# Shaping a nanobody against a phosphopantetheine-binding protein

The target is a bacterial phosphopantetheine-binding protein: MQQNKELVRAFFGRFFETGNLTDDLDIFKAGFVNSLFAMQLIGWIEKNFSTTVSDEDLNLANFNSVNAIANFIERKGV

The starting nanobody, numbered sequentially like the target, is: QVQLVESGGGLVQSGDSLRLSCTASGRDFSILFMGWYRQAPGKRRELVADINSGGRIYYADSVKGRFTISRDNTKDTVYLQMNSLKPEDTAVYYCNALDMERFKPYWGKGTQVTVSS

This is the structural model for those sequences.
Amino acid sequence: MQQNKELVRAFFGRFFETGNLTDDLDIFKAGFVNSLFAMQLIGWIEKNFSTTVSDEDLNLANFNSVNAIANFIERKGV
Amino acid sequence: QVQLVESGGGLVQSGDSLRLSCTASGRDFSILFMGWYRQAPGKRRELVADINSGGRIYYADSVKGRFTISRDNTKDTVYLQMNSLKPEDTAVYYCNALDMERFKPYWGKGTQVTVSS
Repeated sequence: MQQNKELVRAFFGRFFETGNLTDDLDIFKAGFVNSLFAMQLIGWIEKNFSTTVSDEDLNLANFNSVNAIANFIERKGV
Repeated sequence: QVQLVESGGGLVQSGDSLRLSCTASGRDFSILFMGWYRQAPGKRRELVADINSGGRIYYADSVKGRFTISRDNTKDTVYLQMNSLKPEDTAVYYCNALDMERFKPYWGKGTQVTVSS
């Protein structure tokens, strides 16, 4: 869990400053991210964690914060 | 399916302005993130600007202050006003619609913008 959050924060850092980013901040509602980020996030998760994101998984609530992404990765068995 | 139709490209001189338009159909426009990407010869496609369903806007640093994105939800249309054009802005410009609930992108066919010096 903590290691996964660190990986997620490192990925976010490629796109925006994360110094004041809390684990539960909704990054889409806050306006920190753009459409390129959204399209690249799913690919990064699949590659970095060797998992598949199904059509049923594609729900904004799974991916809208550090906590949401980390919890999603945990559910996939990492 | 979302269909996207771009218009407004062309050949202009350095310092000129152009306005691109993109009209979407097939989904409720109000839920889409709309944006413009561009691809110059020999380069990767890059994000120019986008505007989310709530009206929040992003610009690439290379166009900030010169380009303005806007949307008109009553016409299902996104616009890119391009001012102070430079030869570096020469590219095919692609309209993009992204359904954030499904993380599903849709692309237009692109419109050529050429800026001569």

Every structure and outcome here is a prediction, with no binding experiment behind it.

## The binder's CDR3 and CDR2

What happens with tyrosine in place of Glu101 and lysine in place of Phe103, both in CDR3? The variant scores below the starting design, our baseline. Neither has a reliable placement on the target, so contacts cannot say why.

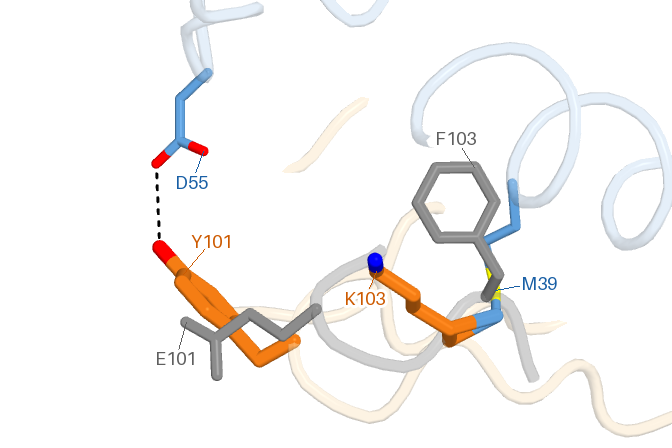
Tyr101 and Lys103 near target Met39 and Asp55, with the old binder overlaid (old side chains gray, new orange, target blue). Here and below, any dashes link polar atoms that lie close in one sampled model; the discussion ignores those that don't recur across predictions.

How about alanine in place of Tyr58 in CDR2, with aspartate in place of Phe103? This is expected to be a weaker binder. Two aromatic rings go, but the binding geometry remains too uncertain to interpret.

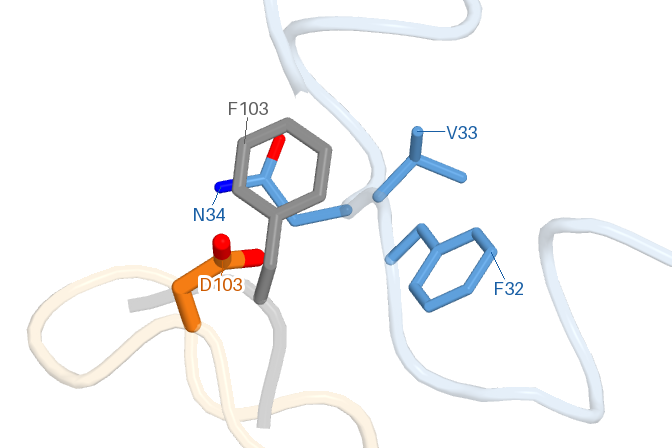
Asp103 near target Phe32, Val33 and Asn34, with the old binder overlaid.

Does CDR3 benefit from glutamate in place of Leu98 and valine in place of Glu101? The step is predicted to be damaging. It moves a negative charge along the loop without settling the binder's position.

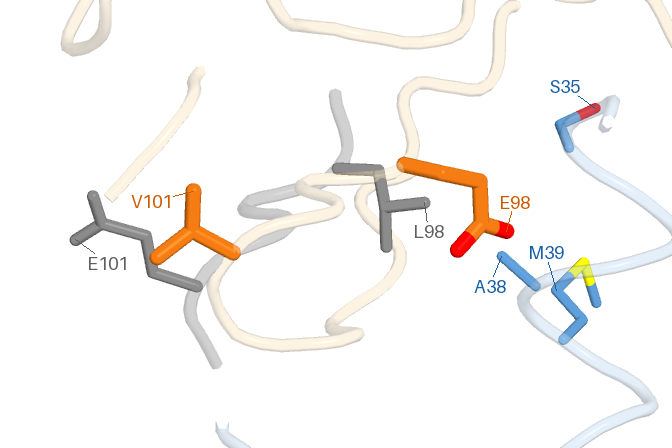
Glu98 and Val101 with target Ser35, Ala38 and Met39.

What of phenylalanine in place of Asp99 and tyrosine in place of Met100? The pair scores far above the starting design and becomes the baseline. A defined complex emerges, with Tyr100 lying against target Leu60 and their backbones hydrogen-bonded. Phe99 finds no lasting partner; it may shape the loop, but the edits' effects cannot be separated.

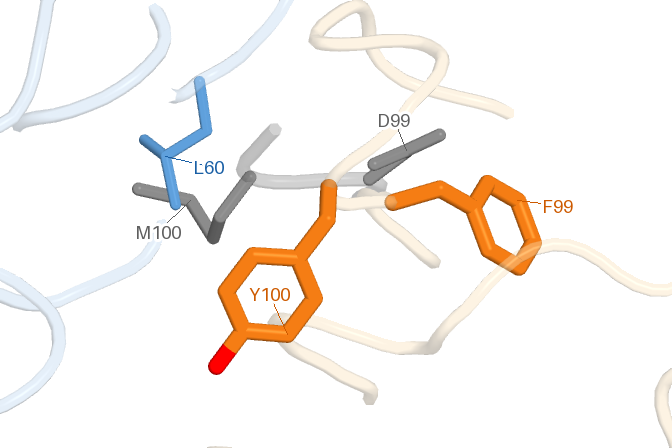
Phe99 and Tyr100 with target Leu60, the old binder overlaid.

Can the loop take histidine in place of Phe103 and serine in place of Pro105? A much weaker binder is expected. Phe103 nestles among target Phe28, Ala38, Ile42, Leu58, Asn59, Leu60 and Phe63, bonding backbone to backbone with Leu58. Histidine keeps only side contact with Ile42 and Leu58, while serine largely gives up proline's contact with target Met39. Polar side chains probably suit this greasy surface poorly.

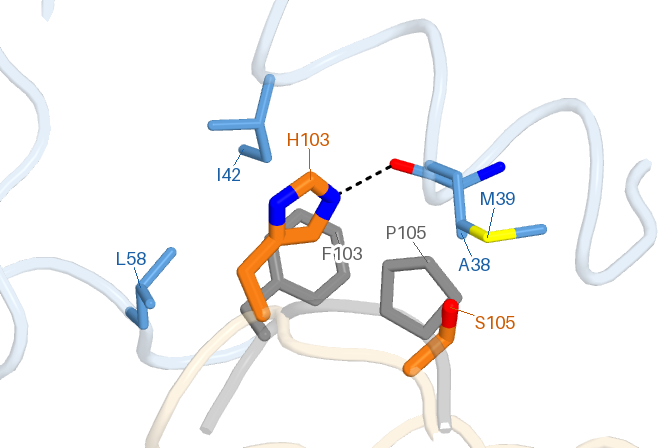
His103 and Ser105 with target Ala38, Met39, Ile42 and Leu58, the old binder overlaid.

## Around the target's Phe28 and Met39

What follows from histidine in place of Phe33 in CDR1 and tryptophan in place of Tyr100? The design scores far below the baseline. Phe33 had covered target Phe28, Val33, Asn34 and Ser35, and Tyr100 had held Leu60; now the binder cannot be reliably placed. Either histidine's polarity or tryptophan's bulk could be responsible.

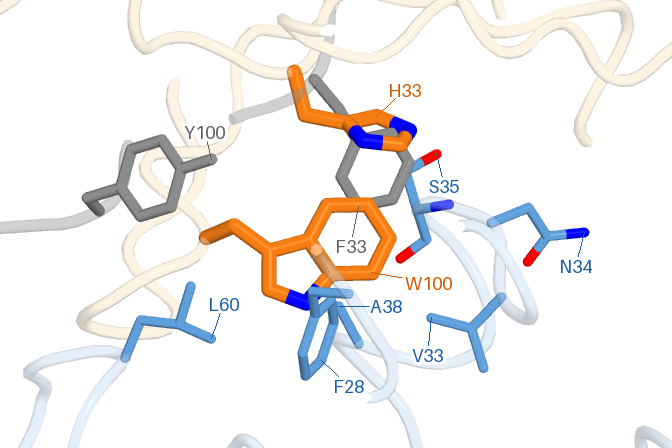
His33 and Trp100 laid onto the earlier complex, with target Phe28, Val33, Asn34, Ser35 and Leu60.

And asparagine in place of Arg56 in CDR2, with isoleucine in place of Asn96 in CDR3? This is expected to be a stronger binder, and both edits carry forward. Asn56 still touches target Gly31, though arginine's hydrogen bond to that backbone goes. Ile96 rests against target Met39, which asparagine only grazed, a hydrophobic match that plausibly helps.

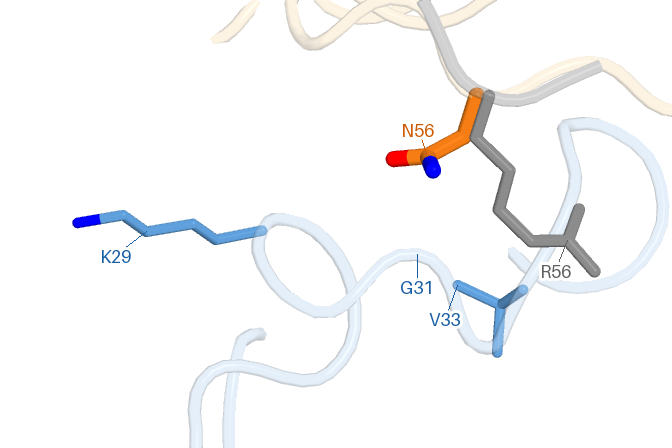
Asn56 with target Lys29, Gly31 and Val33.

How does the binder fare with tyrosine in place of Leu32 in CDR1 and lysine in place of Arg102 in CDR3? It scores about level with the baseline, which stays. Tyr32 keeps leucine's contacts with target Phe28 and Leu60 and hydrogen-bonds to the backbones of Phe28 and Lys29. Lys102 bonds to the backbones of target Asp55 and Leu58, residues arginine hardly reached. Binder Phe103 loses some packing, however, perhaps cancelling these gains.

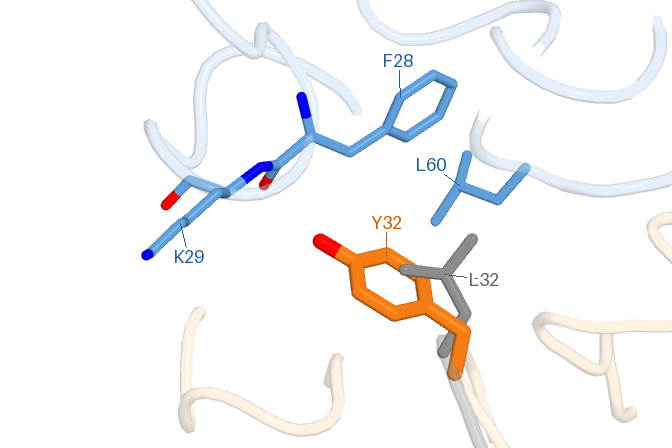
Tyr32 with target Phe28, Lys29 and Leu60.

What if tyrosine in place of Leu32 comes with threonine in place of Glu101? This pairing is predicted to be very damaging. Tyr32 sits much as before, minus the bond to target Lys29, and threonine, like glutamate, only brushes target Leu58 and Asn59. Suspicion falls on the edit at 101, though the contacts do not explain the drop.

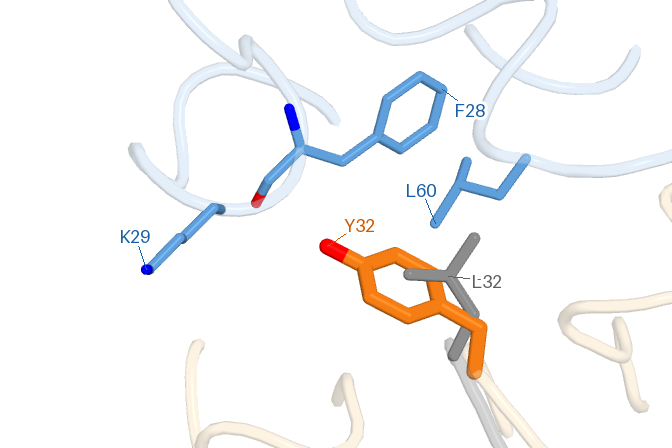
Tyr32 in this pairing, with target Phe28, Lys29 and Leu60.

Is there room for phenylalanine in place of Asn52 in CDR2 and histidine in place of Tyr100? The result scores below the baseline. Phe52 trades a hydrogen bond to target Phe28's backbone for nonpolar contact with Phe28 and Leu60, while His100 loses the backbone bond to Leu60. A new salt bridge from binder Arg102 to target Asp55 apparently cannot compensate.

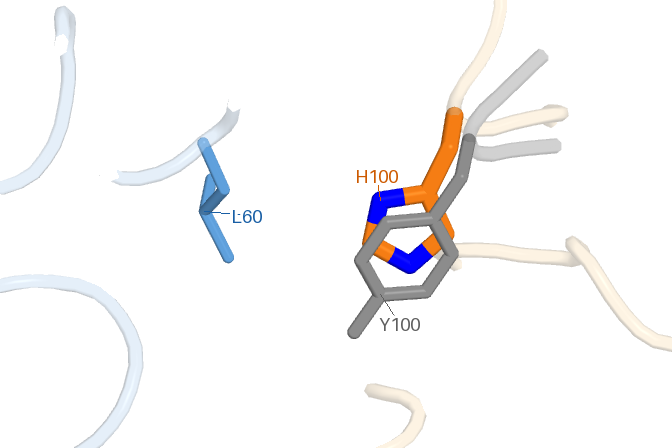
His100 with target Leu60, the old binder overlaid.

What comes of isoleucine in place of both Asp28 in CDR1 and Leu98 in CDR3? The step is predicted to be highly advantageous and sets a new baseline. Ile98 settles against target Ser35, which leucine only skimmed, while binder position 28 has no consistent contact before or after. Isoleucine's branching may fit better at 98, but removing the charge at 28 could matter too.

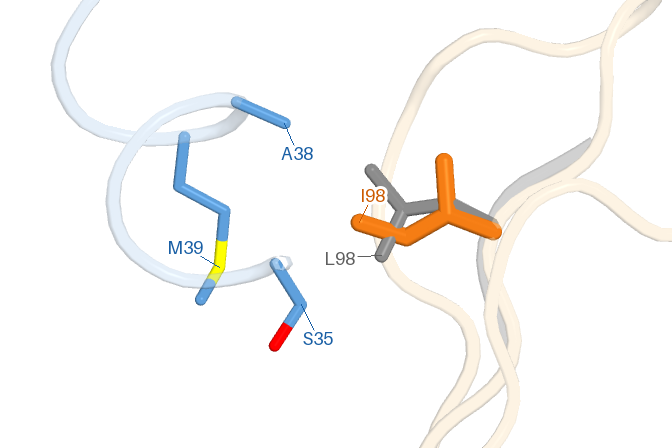
Ile98 with target Ser35, Ala38 and Met39.

## The target's Ser35 and the hydrophobic patch

What about valine in place of Asp50 in CDR2 and phenylalanine in place of Tyr100? The variant is expected to be a far weaker binder, and its placement becomes uncertain. Asp50 had touched target Asn34 and hydrogen-bonded to Ser35's backbone and side chain. Valine's side chain cannot make those bonds, although losing tyrosine's hydroxyl may also contribute.

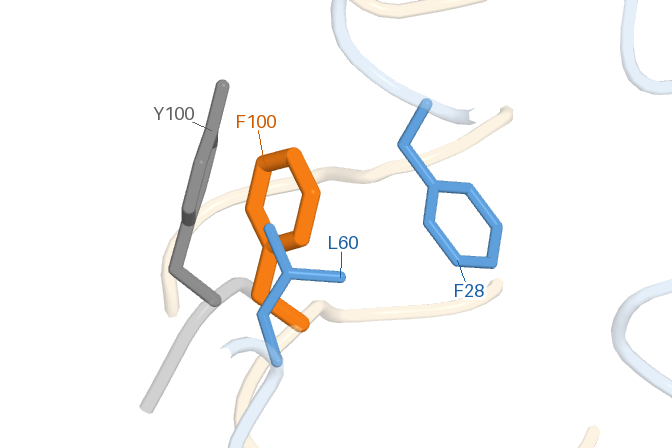
Phe100 with target Phe28 and Leu60.

How do tyrosine in place of Phe33 and proline in place of Phe103 compare? They score far below the baseline. Tyr33 keeps most of its predecessor's contacts and bonds to target Val33's backbone. Proline reaches only target Ile42, Leu58 and Leu60 and, lacking an amide hydrogen, cannot donate a backbone bond. The lost ring and the lost bond to Leu58 are likely costs.

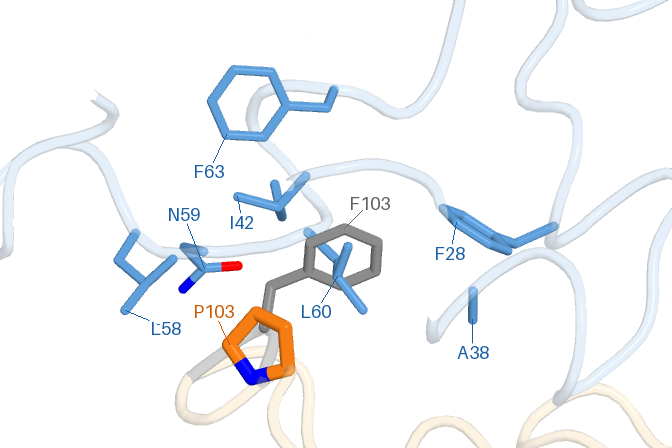
Pro103 with target Phe28, Ala38, Ile42, Leu58, Asn59, Leu60 and Phe63.

Would tyrosine in place of Glu101 and tryptophan in place of Pro105 help? Together they are predicted to be severely damaging. Tryptophan meets target Met39 as proline did, and Tyr101 loses even glutamate's faint contacts. Binder Tyr100's backbone bond to target Leu60 also disappears, suggesting that the bulkier loop shifts.

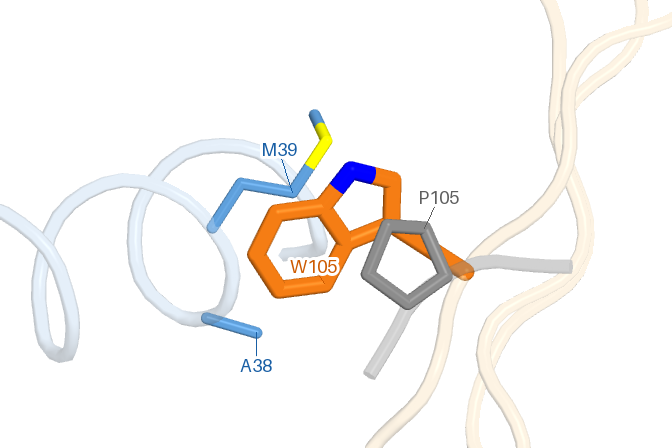
Trp105 with target Ala38 and Met39.

Where do glycine in place of Asp50 and glutamine in place of Glu101 lead? The design scores far below the baseline and has no dependable docking position. Glycine offers no side chain to bond with target Ser35, a plausible cause, though Glu101's charge goes too.

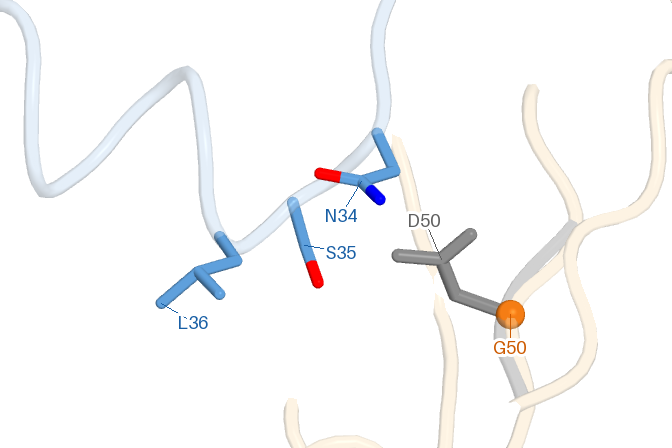
Gly50 laid onto the earlier complex, with target Asn34, Ser35 and Leu36.

What changes with asparagine in place of Asp50 and isoleucine in place of Glu101? Binding is expected to be much weaker. Asn50 loses contact with target Asn34 but preserves the bonds to Ser35, and Ile101 remains at the fringe of target Leu58 and Asn59. Binder Phe33 and Phe103 each shed a little contact, which hardly explains so large a fall.

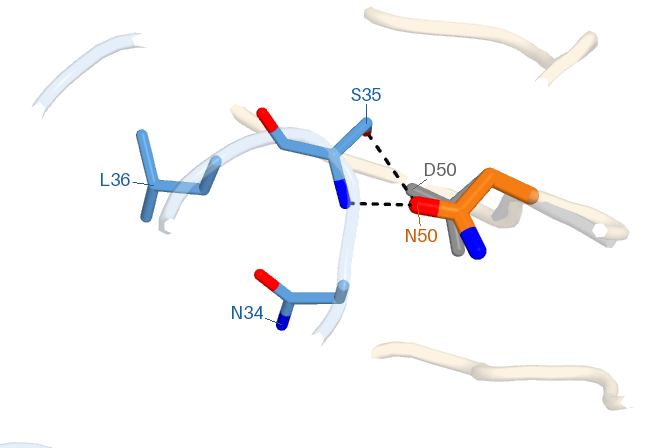
Asn50 with target Asn34, Ser35 and Leu36.

And if asparagine in place of Asp50 accompanies leucine in place of Phe103? This scores below the baseline. Asn50 again bonds to target Ser35. Leu103 retains the backbone bond to target Leu58 and most of the hydrophobic patch, missing Ala38 and Asn59. The milder loss hints that leucine partly substitutes for the ring, and that keeping Glu101 matters.

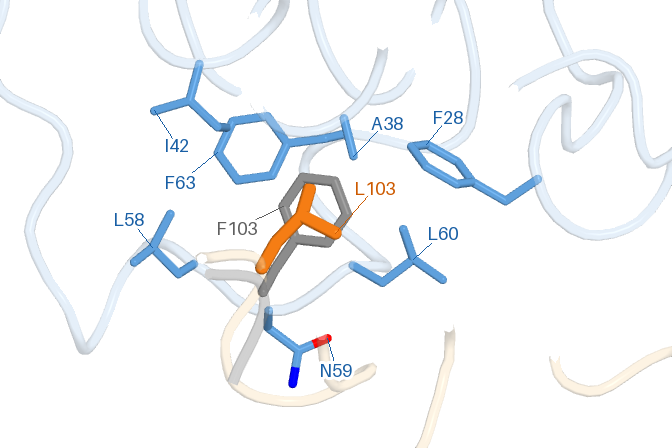
Leu103 with target Phe28, Ala38, Ile42, Leu58, Asn59, Leu60 and Phe63.

What is the effect of glutamine in place of Asp50 and phenylalanine in place of Lys104 in CDR3? The step is predicted to be strongly damaging. Gln50 keeps the bonds to target Ser35, but binder Phe33, Asn56 and Tyr58 lose contacts, perhaps displaced by its length. Phe104 still touches target Leu58 but forfeits lysine's salt bridge to Asp55.

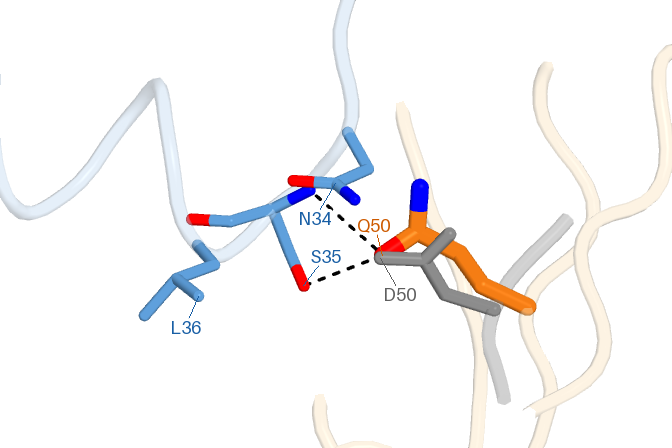
Gln50 with target Asn34, Ser35 and Leu36.

## The whole interface

The best design carries Ile28, Asn56, Ile96, Ile98, Phe99 and Tyr100. It has a confidently modelled interface and is expected to be a far stronger binder than the start: QVQLVESGGGLVQSGDSLRLSCTASGRIFSILFMGWYRQAPGKRRELVADINSGGNIYYADSVKGRFTISRDNTKDTVYLQMNSLKPEDTAVYYCIAIFYERFKPYWGKGTQVTVSS

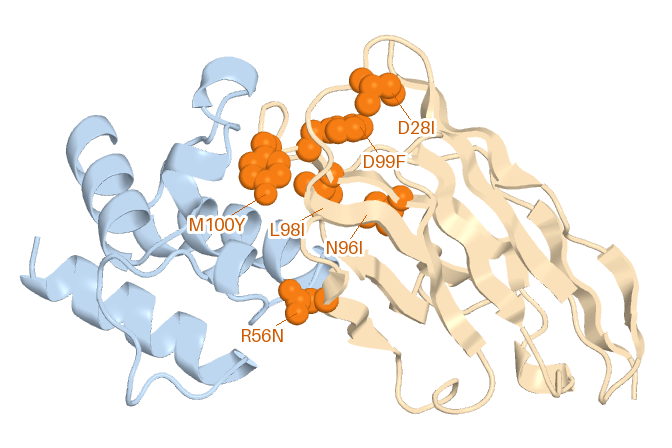
The final complex, target pale blue and binder pale orange, with side chains that differ from the start as orange spheres.

The predictions favor a hydrophobic center with precise polar contacts around it. Binder Phe103 fills the patch formed by target Phe28, Ile42, Leu58, Leu60 and Phe63, while binder Leu32 and Phe33 also cover target Phe28. Nonpolar Ile96, Pro105 and framework Trp107 meet target Met39, and Ile98 lies against target Ser35. Tyr100 and Phe103 pair their backbones with the target's, Asp50 and framework Tyr37 hydrogen-bond to target Ser35, and Lys104 supplies a positive charge for target Asp55.

They disfavor polar residues or proline at binder position 103, and every tested replacement of Asp50, Tyr100 or Glu101, even though Glu101 scarcely meets the target. Because the edits come in pairs, each preference is an inference. Across the steps, new hydrogen bonds bring no predicted gain when the packing at position 103 gives way.